Minibinder variants against a diguanylate cyclase from Rhodanobacteraceae

The target is a diguanylate cyclase from Rhodanobacteraceae, a member of the enzyme family that makes the bacterial messenger cyclic di-GMP. The chain used here may be one domain of the full protein. The binder is a 63-residue minibinder.

Target sequence: MSSPPETPPTLPLPAFGGFREAAQACLSMLRARTGIGAWFFTRVDGGDWLVLAAADDCYGVRSGDALKWADSICSRMVRGGPCVVADVSAHAPYATAPIVRHGIGAYLGVPVQLDHGAIGTLCGIDPQMVPVDVERWLPVVQLCAQMLATLWCHDVHLKETQRRAERAELEATTDAMTGIFNRRGWRELLALEEQRCRDEHTTAGVVVVDLDHLKRTNDSQGHSAGDALIQRAAKEICTTVRASDVVARLGGDEFVVLILDVGPTELARQAARIEQALRTAGVAATLGYSWRGPDRDLGEAYREADLLMLDAKRGRHRVAP

Starting design: MTRREYRRYLFAEMLYHRAQYRFFLAMLRRLFEGGTDARDFQRDWRDWQDDLHRRYRRLLADI

Predicted structure:
């Protein structure tokens, strides 16, 4: 007398799921309902038989394992062998497959097409033969395989899109000429540090650096000379500050520095060190700086540093263009 | 492709994937719990896939 399957487990509803969660739910349901103790969703890549998901009480096979495709019952099934074999010992082409030395008494498997035309399988194996009525599950397994293949292909595409977005985001925060942060990177890091200052009651300082005579250098010596001046300035600033401090170029001739965990006297010393390093390297620049103490934020400190830099620039004799 | 366009692509992909996942869980429960005829089920799955692909193409067309 065949028993009806036990009540399946209630599927969880995660806030956001993916292929791995769907496959685990599906394979676990197949294991619970069919009487077959190990289930796998796989992808073939050359001679490798890659396990994309596993629900396995019997053999210790896990997601991420790679097996030999040629050794598998699945490789025989995709070339025309039966999808259901309740007693593997009674079917010589499967019984002689090398994988069977690990103890396989029953097989149920179906092929699917995956990303870029790759061969995949949804398959179940058990150490013991099973009743022949297991073949009643074949239409269900075929539907599960089609649904899992759809999710797998979309998951691959999503991951590829995410990788492209991550690369574009990294490039969007870095100044191509100097390799330091750009305006967007500055804005994001300034906001992060302000939150840290509020949470941890720390302080920081902002230094604004404007290169003198960049337009004049470009006009008299060409844009390559101006670019070299910009690159030299970025290098000198970076070698003067600590690795944990933030250095960015906001555009053209303007650099900004975020100096972490600093009091107002030490900020002034750090600004003087930057100015001296630039002067020693032959880079004429005007600086302004401002301390972020507990009664204001880094945005205000940046605006004050910028105004002080502009005021210092106006206080000098002008160099005619 | 601009950075905003990449973000919109990613958002569209995430919405499409989320819809596929939620539908998969509902259909899995019906398959194992509800006793639905497999042929009716297969038709419903195909119809839903066609509808999701149309919605996805509309999202991409706005990028």
């Amino acid at each position: 007398m065949s028993s009806p399957p036990e009540t399946p487990p209630t599927l969880p509803l995660p806030a956001f799921g993916g292929f791995r969660e769907a496959a685990q739910a599906c394979l676990s349901m197949l294991r619970a309902r069919t009487g077959i103790g190990a289930w796998f969703f796989t992808r073939v890549d050359g001679g490798d038989w890659l396990v994309l998901a596993a629900a396995d009480d019997c053999y210790g096979v896990r997601s991420g394992d790679a097996l030999k495709w040629a050794d598998s019952i699945c490789s025989r099934m995709v070339r025309g062998g039966p999808c259901v074999v309740a007693d593997v010992s009674a079917h010589a082409p499967y019984a002689t497959a090398p994988i069977v030395r690990h103890g396989i008494g029953a097989y149920l498997g179906v092929p699917v097409q995956l990303d870029h035309g790759a061969i995949g399988t949804l398959c179940g194996i058990d150490p013991q033969m099973v009743p022949v009525d297991v073949e009643r599950w074949l239409p269900v397994v075929q539907l599960c395989a089609q649904m899992l293949a759809t999710l797998w292909c979309h998951d691959v595409h999503l991951k590829e899109t995410q990788r492209r977005a991550e690369r574009a985001e990294l490039e969007a925060t870095t100044d191509a000429m100097t390799g330091i942060f750009n305006r967007r990177g500055w804005r994001e890091l300034l906001a992060l540090e302000e939150q840290r200052c509020r949470d941890e009651h720390t302080t920081a300082g902002v230094v604004v650096v404007d290169l003198d005579h960049l337009k004049r250098t470009n006009d008299s010596q060409g844009h390559s000379a101006g670019d070299a001046l910009i690159q030299r300035a970025a290098k000198e600033i970076c070698t003067t500050v600590r690795a944990s401090d933030v250095v960015a170029r906001l555009g053209g001739d303007e650099f900004v520095v975020l100096i972490l965990d600093v009091g107002p006297t030490e900020l002034a010393r750090q600004a003087a060190r930057i100015e001296q390093a630039l002067r020693t390297a032959g880079v004429a620049a005007t600086l302004g700086y401002s301390w972020r103490g507990p009664d204001r934020d880094l945005g205000e400190a940046y605006r004050e540093a910028d105004l002080l830099m502009l005021d210092a620039k106006r206080g000098r004799h002008r160099v005619a263009p | 492709m601009t950075r905003r366009e990449y973000r919109r692509y990613l958002f569209a992909e995430m919405l499409y994937h989320r819809a596929q996942y939620r539908f998969f869980l509902a259909m899995l429960r019906r398959l194992f719990e509800g006793g639905t005829d497999a042929r009716d089920f297969q038709r419903d799955w195909r119809d839903w896939q066609d509808d999701l692909h149309r919605r996805y193409r509309r999202l991409l067309a706005d990028i």

The site on the target is a largely helical surface. Its middle is greasy, with Ala22, Ala25, Cys26, Met29, Val140, Leu143, Met147, Leu148 and Leu151. A loop from Pro12 to Gly18 borders it, and His154, Asp155, His157, Arg164 and Glu169 add polar and charged groups. The binder's first helix makes most of the contacts, with a few more from the second.

The structures and the binding effects described here are all computed predictions; none has been measured.

The first variant, Arg3Pro + Glu13Val, leaves predicted affinity about where it was, so the starting design remains the best design so far. Arg3 forms a salt bridge with target Glu169, while Pro3 only touches Ala168. Glu13 hydrogen-bonds to His157 and packs on His157 and Thr161; Val13 rests on His157 and Leu158. Perhaps the new nonpolar contact offsets the lost polar ones.

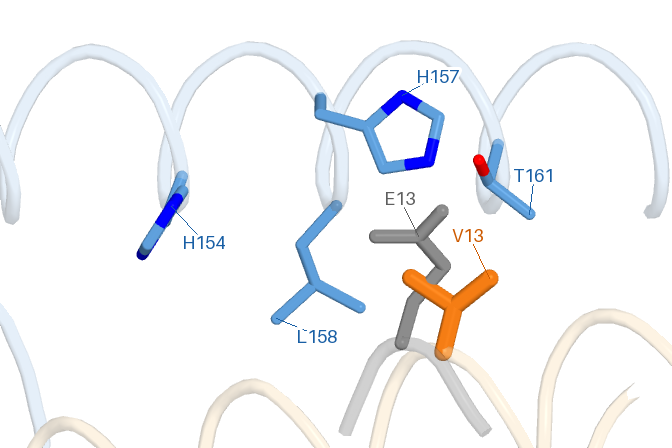
Glu13Val, with the old side chain in gray, the new one in orange and target residues His154, His157, Leu158 and Thr161 in blue. Here and below, any dashes link polar atoms that lie close in one sampled model; the discussion ignores those that don't recur across predictions.

Next comes Leu25Arg + Phe32Gly, and predicted affinity rises greatly; both substitutions are carried forward. Leu25 only grazes Ala25, whereas Arg25 packs on Leu13 and Phe16 and its side chain hydrogen-bonds to the backbone of Pro14. Gly32 gives up Phe32's packing on Met29, Trp137, Val140 and neighbors but keeps a backbone hydrogen bond to Arg33. The binder also shifts, and Tyr9, Glu13 and His17 gain hydrogen bonds to His157, His154 and Asp155. Arg25's long, polar side chain plausibly suits the loop, but the two substitutions cannot be separated.

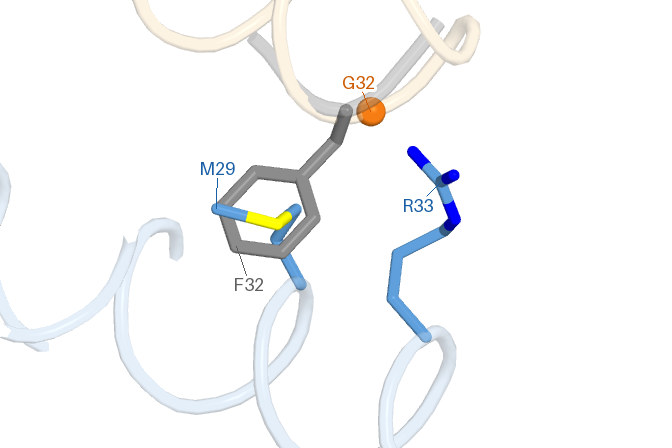
Phe32Gly, with the old binder laid onto the new pose, beside target residues Met29 and Arg33.

Leu10Glu + Leu28Ala is expected to reduce affinity severely, and neither substitution is kept. In the best design so far, Leu10 packs on Thr161 and Gln162, and Leu28 on Phe16, Ala25, Cys26 and Met29. The variant has no reliable predicted placement, so its new contacts cannot be read. Losing nonpolar bulk at both positions may contribute.

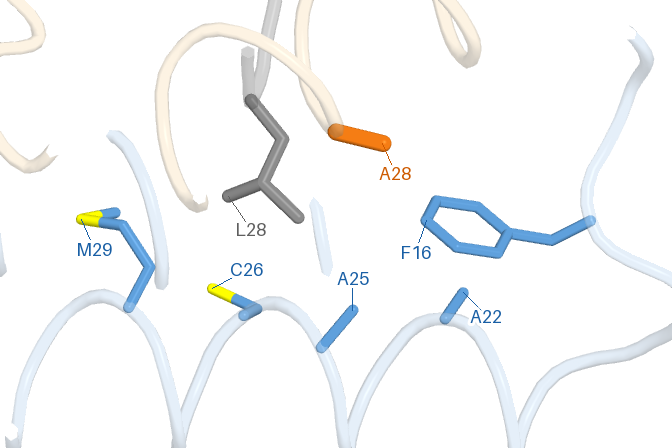
Leu28Ala, laid onto the earlier design's pose, near target residues Phe16, Ala22, Ala25, Cys26 and Met29.

With Tyr6His + His17Asn + Arg46Asp, predicted affinity rises plainly, and all three substitutions join the best design so far. His6 keeps Tyr6's contacts with Arg164 and Ala165 and adds Ala168. Asn17 retains the hydrogen bond to Asp155 and the contact with Leu158 but loses His154. Asp46 just brushes Gln146, where Arg46 has no steady partner. Phe41 and Gln42 meanwhile lose contact with Leu143. These mixed changes do not explain the gain or show which substitution drives it.

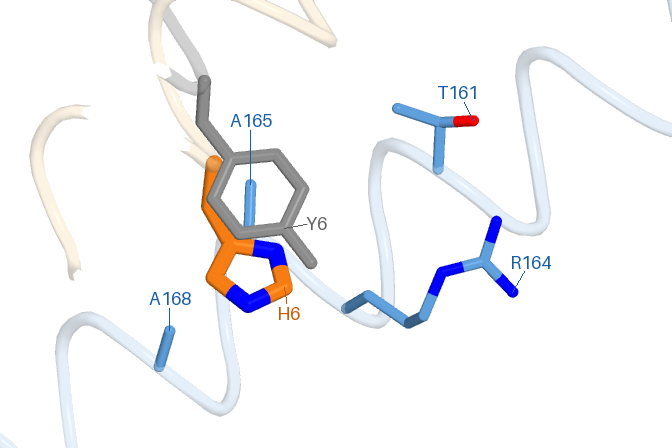
Tyr6His beside target residues Thr161, Arg164, Ala165 and Ala168.

Phe24Tyr + Gln42Arg follows, and predicted affinity falls steeply; the best design so far stands. Phe24 sits among Phe16, Ala22, Cys26, Met147, Leu148 and Leu151, while Gln42 hydrogen-bonds to Gln146. No trustworthy pose is predicted for the variant. Tyrosine's added hydroxyl may be unwelcome in so nonpolar a spot, though Arg42 is changed too.

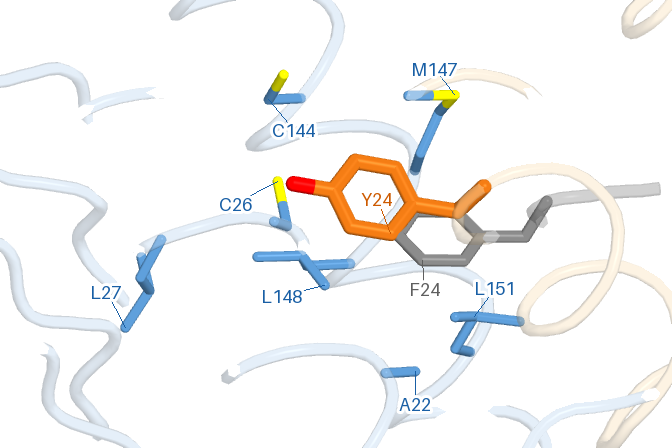
Phe24Tyr, laid onto the earlier design's pose, among target residues Ala22, Cys26, Leu27, Cys144, Met147, Leu148 and Leu151.

Leu31Val + Gly32Gln is expected to reduce affinity, so Leu31 and Gly32 stay. Both positions keep their backbone hydrogen bonds to Arg33. Leu31 packs on Leu143, but Val31 touches Met29 instead, as does Gln32. Elsewhere Phe41 regains Leu143, and Arg3 loses a salt bridge with Glu188. Valine's smaller side chain may fill the Leu143 side less well, though Gln32 could share the blame.

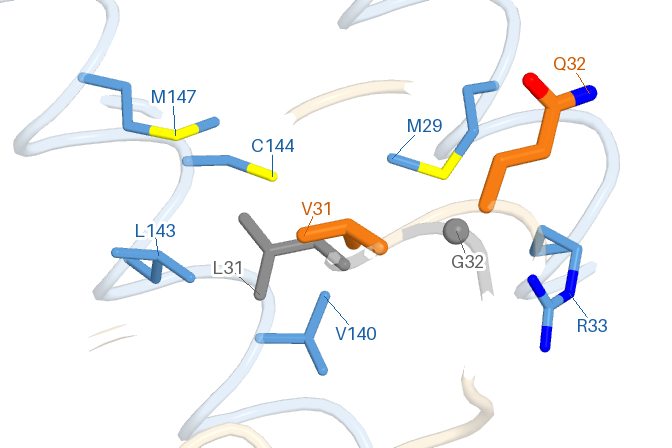
Leu31Val + Gly32Gln near target residues Met29, Arg33, Val140, Leu143, Cys144 and Met147.

For Phe24Asn + Leu31Val, predicted affinity drops very sharply, and the best design so far is unchanged. Phe24's broad nonpolar contacts and Leu31's packing on Leu143 are both put at risk, and the model offers no dependable pose to show what replaces them. Asparagine is smaller and more polar than phenylalanine, a likely poor match for Cys26, Met147 and Leu148. Val31 may add to the loss.

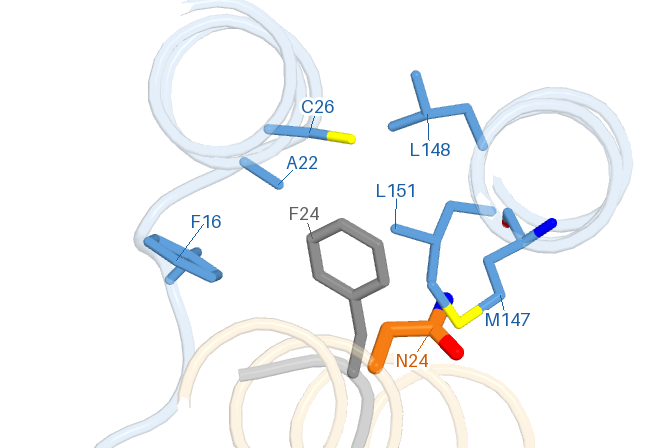
Phe24Asn, laid onto the earlier design's pose, beside target residues Phe16, Ala22, Cys26, Met147, Leu148 and Leu151.

The variant Glu13Trp + Leu28Ala also fares far worse in predicted affinity and is set aside. Glu13 hydrogen-bonds to His157 and packs on it and Thr161; Leu28 packs on Ala25, Cys26 and Met29. Again the placement is too uncertain for new contacts to be described. Tryptophan's bulk and alanine's lack of it are both plausible problems, and nothing here separates them.

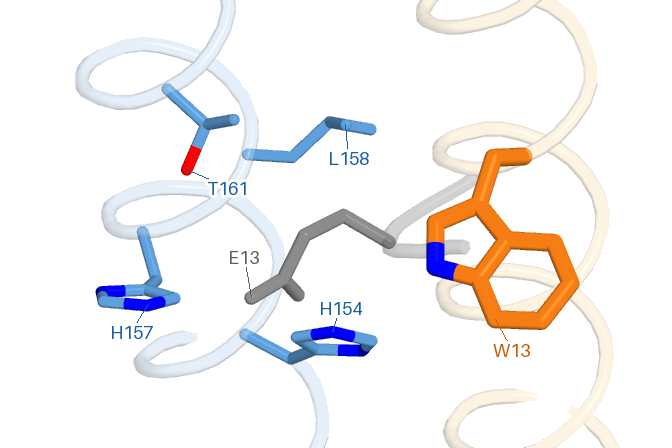
Glu13Trp, laid onto the earlier design's pose, near target residues His154, His157, Leu158 and Thr161.

Arg3Asn + Gln42Trp makes little difference to predicted affinity, and neither substitution is adopted. Arg3 has salt bridges with Glu169 and Glu188 but also lies near the like-charged Arg184. Asn3 keeps a hydrogen bond to Glu169. Trp42 trades Gln42's hydrogen bond to Gln146 for packing on Gln142, Leu143 and Gln146, while His6 loses Arg164. Gains and losses may roughly cancel.

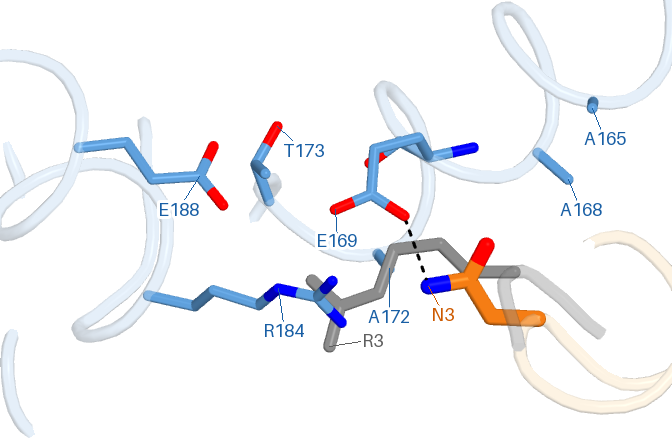
Arg3Asn beside target residues Ala165, Ala168, Glu169, Ala172, Thr173, Arg184 and Glu188.

Tyr21His + Phe24Tyr + Gln42Arg is expected to reduce affinity drastically, leaving the best design so far in place. Tyr21 packs on Gly18, Phe19, Ala22, Leu151 and Asp155, and its side chain hydrogen-bonds to Asp155 and to the backbone of Phe19. No confident placement emerges for the variant, so the fate of these contacts is unknown. Polarity added at position 24 is again a possible cause, but three changes are mixed here.

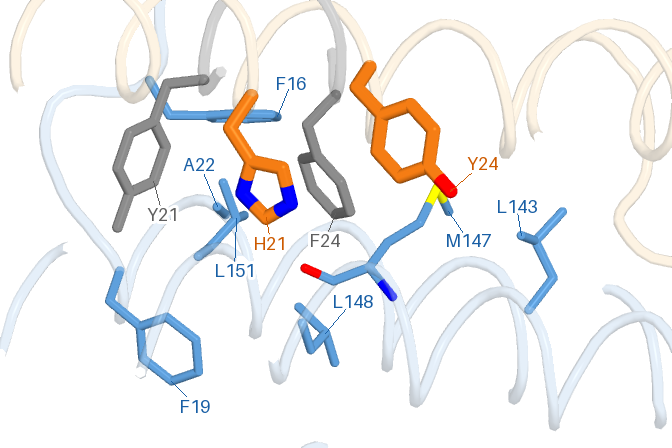
Tyr21His and Phe24Tyr, laid onto the earlier design's pose, near target residues Phe16, Phe19, Ala22, Leu143, Met147, Leu148 and Leu151.

In Glu13Val + Phe24Tyr + Gln42Arg, predicted affinity again falls by a large margin, and nothing is carried forward. The substitutions put at risk Glu13's hydrogen bond to His157, Phe24's nonpolar packing and Gln42's hydrogen bond to Gln146. Without a reliable pose, the contacts cannot say which loss matters most.

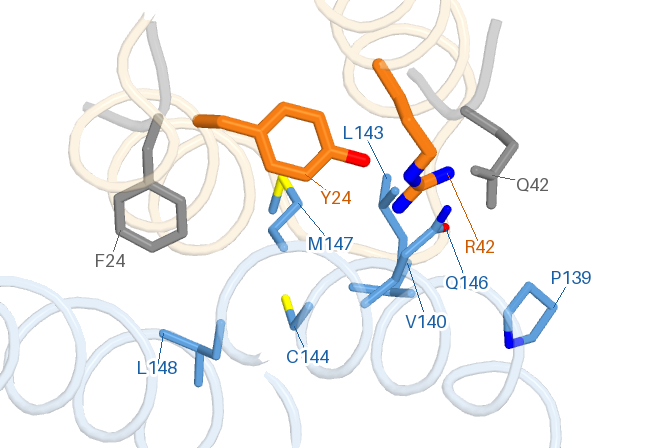
Phe24Tyr and Gln42Arg, laid onto the earlier design's pose, near target residues Pro139, Val140, Leu143, Cys144, Gln146, Met147 and Leu148.

Arg3Lys + Tyr21His is expected to enhance affinity plainly, and both substitutions enter the best design so far. Lys3 packs on Ala168, giving up the salt bridges with Glu169 and Glu188 as well as the closeness to Arg184. His21 keeps the hydrogen bond to Asp155 and contacts Ala15, Gly18 and Leu151, but loses Phe19 and Ala22. Arg25 gains packing on Pro14 and Leu31 on Met147. The listed contacts do not clearly account for the improvement.

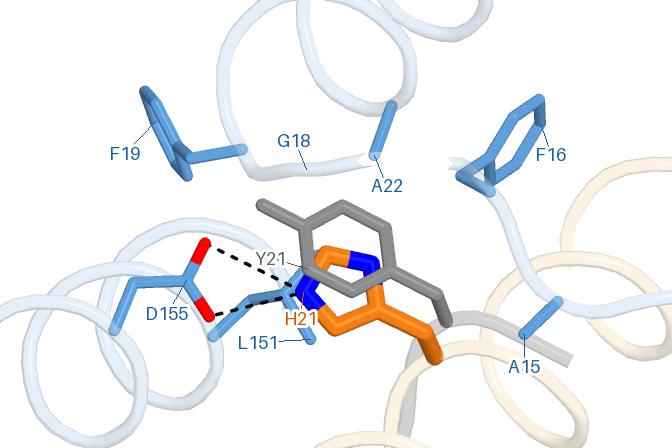
Tyr21His beside target residues Ala15, Phe16, Gly18, Phe19, Ala22, Leu151 and Asp155.

With Phe24Tyr + Leu52His, predicted affinity falls far below that of the best design so far, which stays. This time the pose is readable: Tyr24 keeps Met147 and Leu151 but loses Phe16, Ala22, Cys26 and Leu148. Neither Leu52 nor His52 has a steady target contact. That points toward Tyr24, whose polar hydroxyl may disturb the nonpolar packing, without proving it.

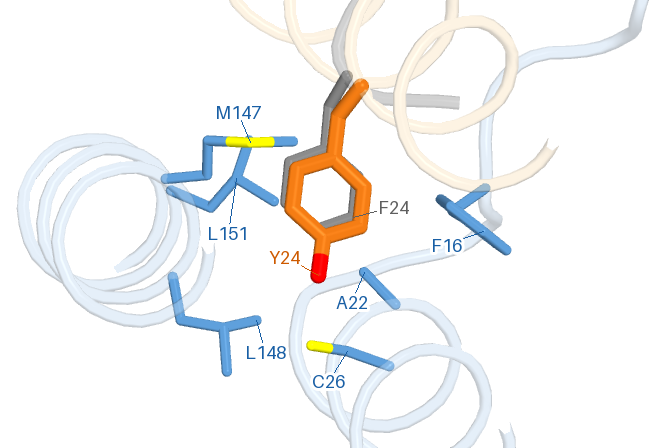
Phe24Tyr among target residues Phe16, Ala22, Cys26, Met147, Leu148 and Leu151.

Tyr9Arg + Glu13Val + Phe24Tyr is expected to reduce affinity, and Tyr9, Glu13 and Phe24 are retained. Arg9 packs on Thr161, which Tyr9 only skims. Val13 loses the hydrogen bond to His157 but gains Leu158. Tyr24 keeps most of Phe24's packing and adds a side-chain hydrogen bond to the backbone of Ala22, yet loses Cys26. That extra bond evidently does not rescue the combination.

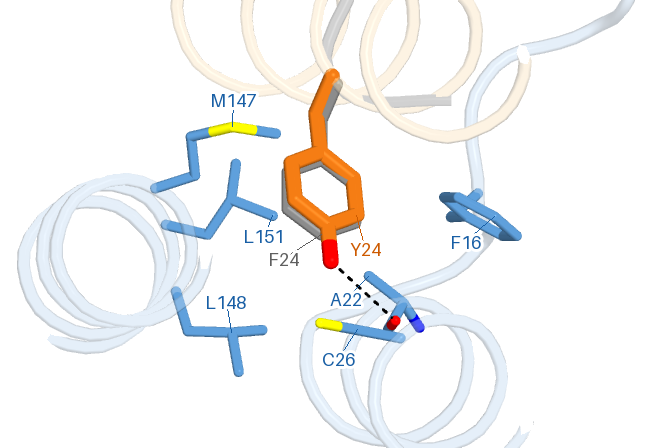
Phe24Tyr, in the variant that also carries Tyr9Arg and Glu13Val, near target residues Phe16, Ala22, Cys26, Met147, Leu148 and Leu151.

The variant Phe24Tyr + His53Asp suffers a large fall in predicted affinity and is not kept. Tyr24 retains every listed contact of Phe24 except Cys26, and position 53 has no steady target contact before or after. The added polarity at position 24 is again a reasonable suspect, although the small contact change does not explain so large a loss.

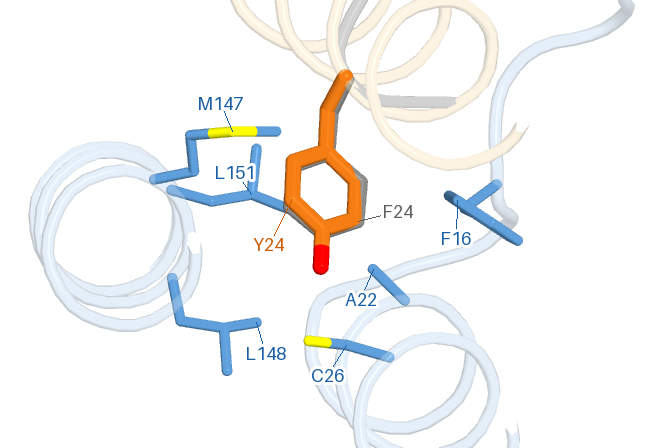
Phe24Tyr, in the variant that also carries His53Asp, near target residues Phe16, Ala22, Cys26, Met147, Leu148 and Leu151.

Gln42Arg + Tyr56Leu leaves predicted affinity nearly level, so the best design so far is unchanged. Arg42 keeps the hydrogen bond to Gln146 and also packs on Leu143. Tyr56 merely skirts His157, and Leu56 has no steady contact. Small losses at Glu13, Leu28 and Leu31 may offset what Arg42 gains.

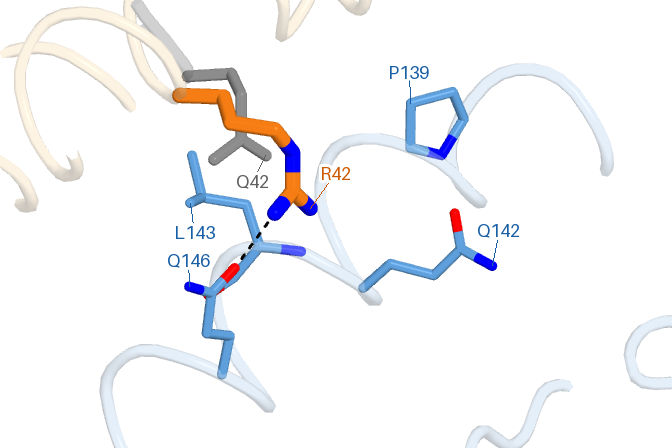
Gln42Arg beside target residues Pro139, Gln142, Leu143 and Gln146.

Gln20Leu + Gln42Arg is expected to reduce affinity, and Gln20 and Gln42 remain. Leu20 keeps contact with Leu151 and His154 and adds Thr150; Arg42 again holds Gln146 and packs on Leu143. Leu31 loses Met147. Since Arg42 is nearly neutral alongside Leu56, Leu20 is the likelier problem, but its added contact gives no clear reason why.

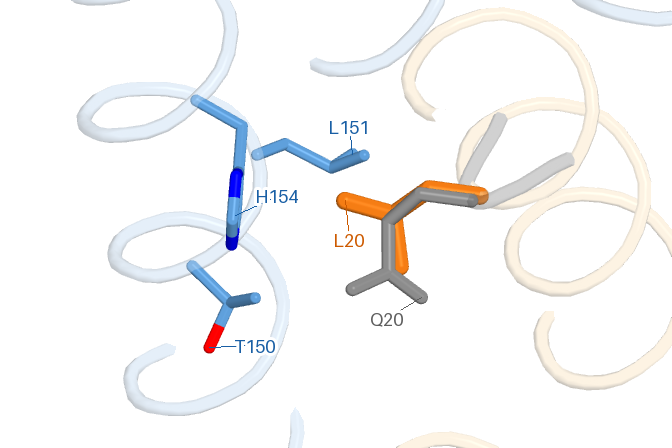
Gln20Leu near target residues Thr150, Leu151 and His154.

The overall best is the design reached with Arg3Lys + Tyr21His. It also carries Leu25Arg, Phe32Gly, Tyr6His, His17Asn and Arg46Asp, and its predicted affinity is far above that of the starting design.

Final design: MTKREHRRYLFAEMLYNRAQHRFFRAMLRRLGEGGTDARDFQRDWDDWQDDLHRRYRRLLADI

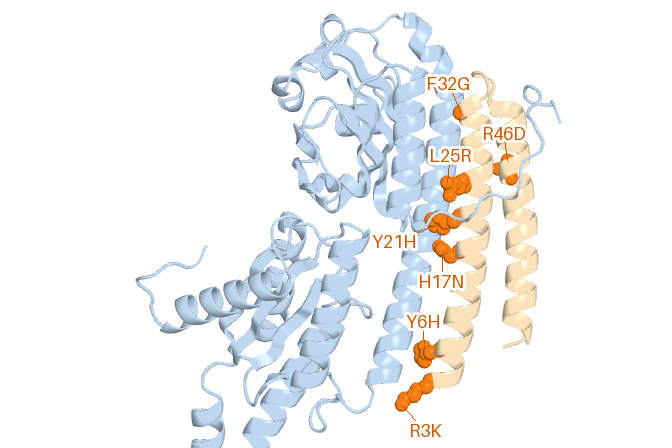
The whole final complex, with the target in pale blue, the binder in pale orange and the side chains that differ from the start as orange spheres.

Taken together, the predictions favor a first helix with a nonpolar core and polar edges. Position 24 is the clearest anchor: keep phenylalanine against Cys26, Met147 and Leu148, and avoid tyrosine or asparagine, since every variant carrying either is predicted to be weaker. Leucine at 28 and 31 also looks valuable, though alanine and valine there were only tried alongside other changes. Near the loop at Leu13 to Phe16, arginine at 25 is favored together with glycine at 32; their separate shares are unknown. Histidine at 21 and asparagine at 17 can both hydrogen-bond to Asp155, and histidine at 6 fits beside Arg164 and Ala165, but each arrived in a combination. Glutamine at 20 is worth keeping, with some doubt. Glutamate at 13 is a sound default beside His157; valine can be tolerated in one setting, while tryptophan appears only in a much weaker pair. Positions 3 and 42 seem more forgiving, so they matter less than protecting the greasy center.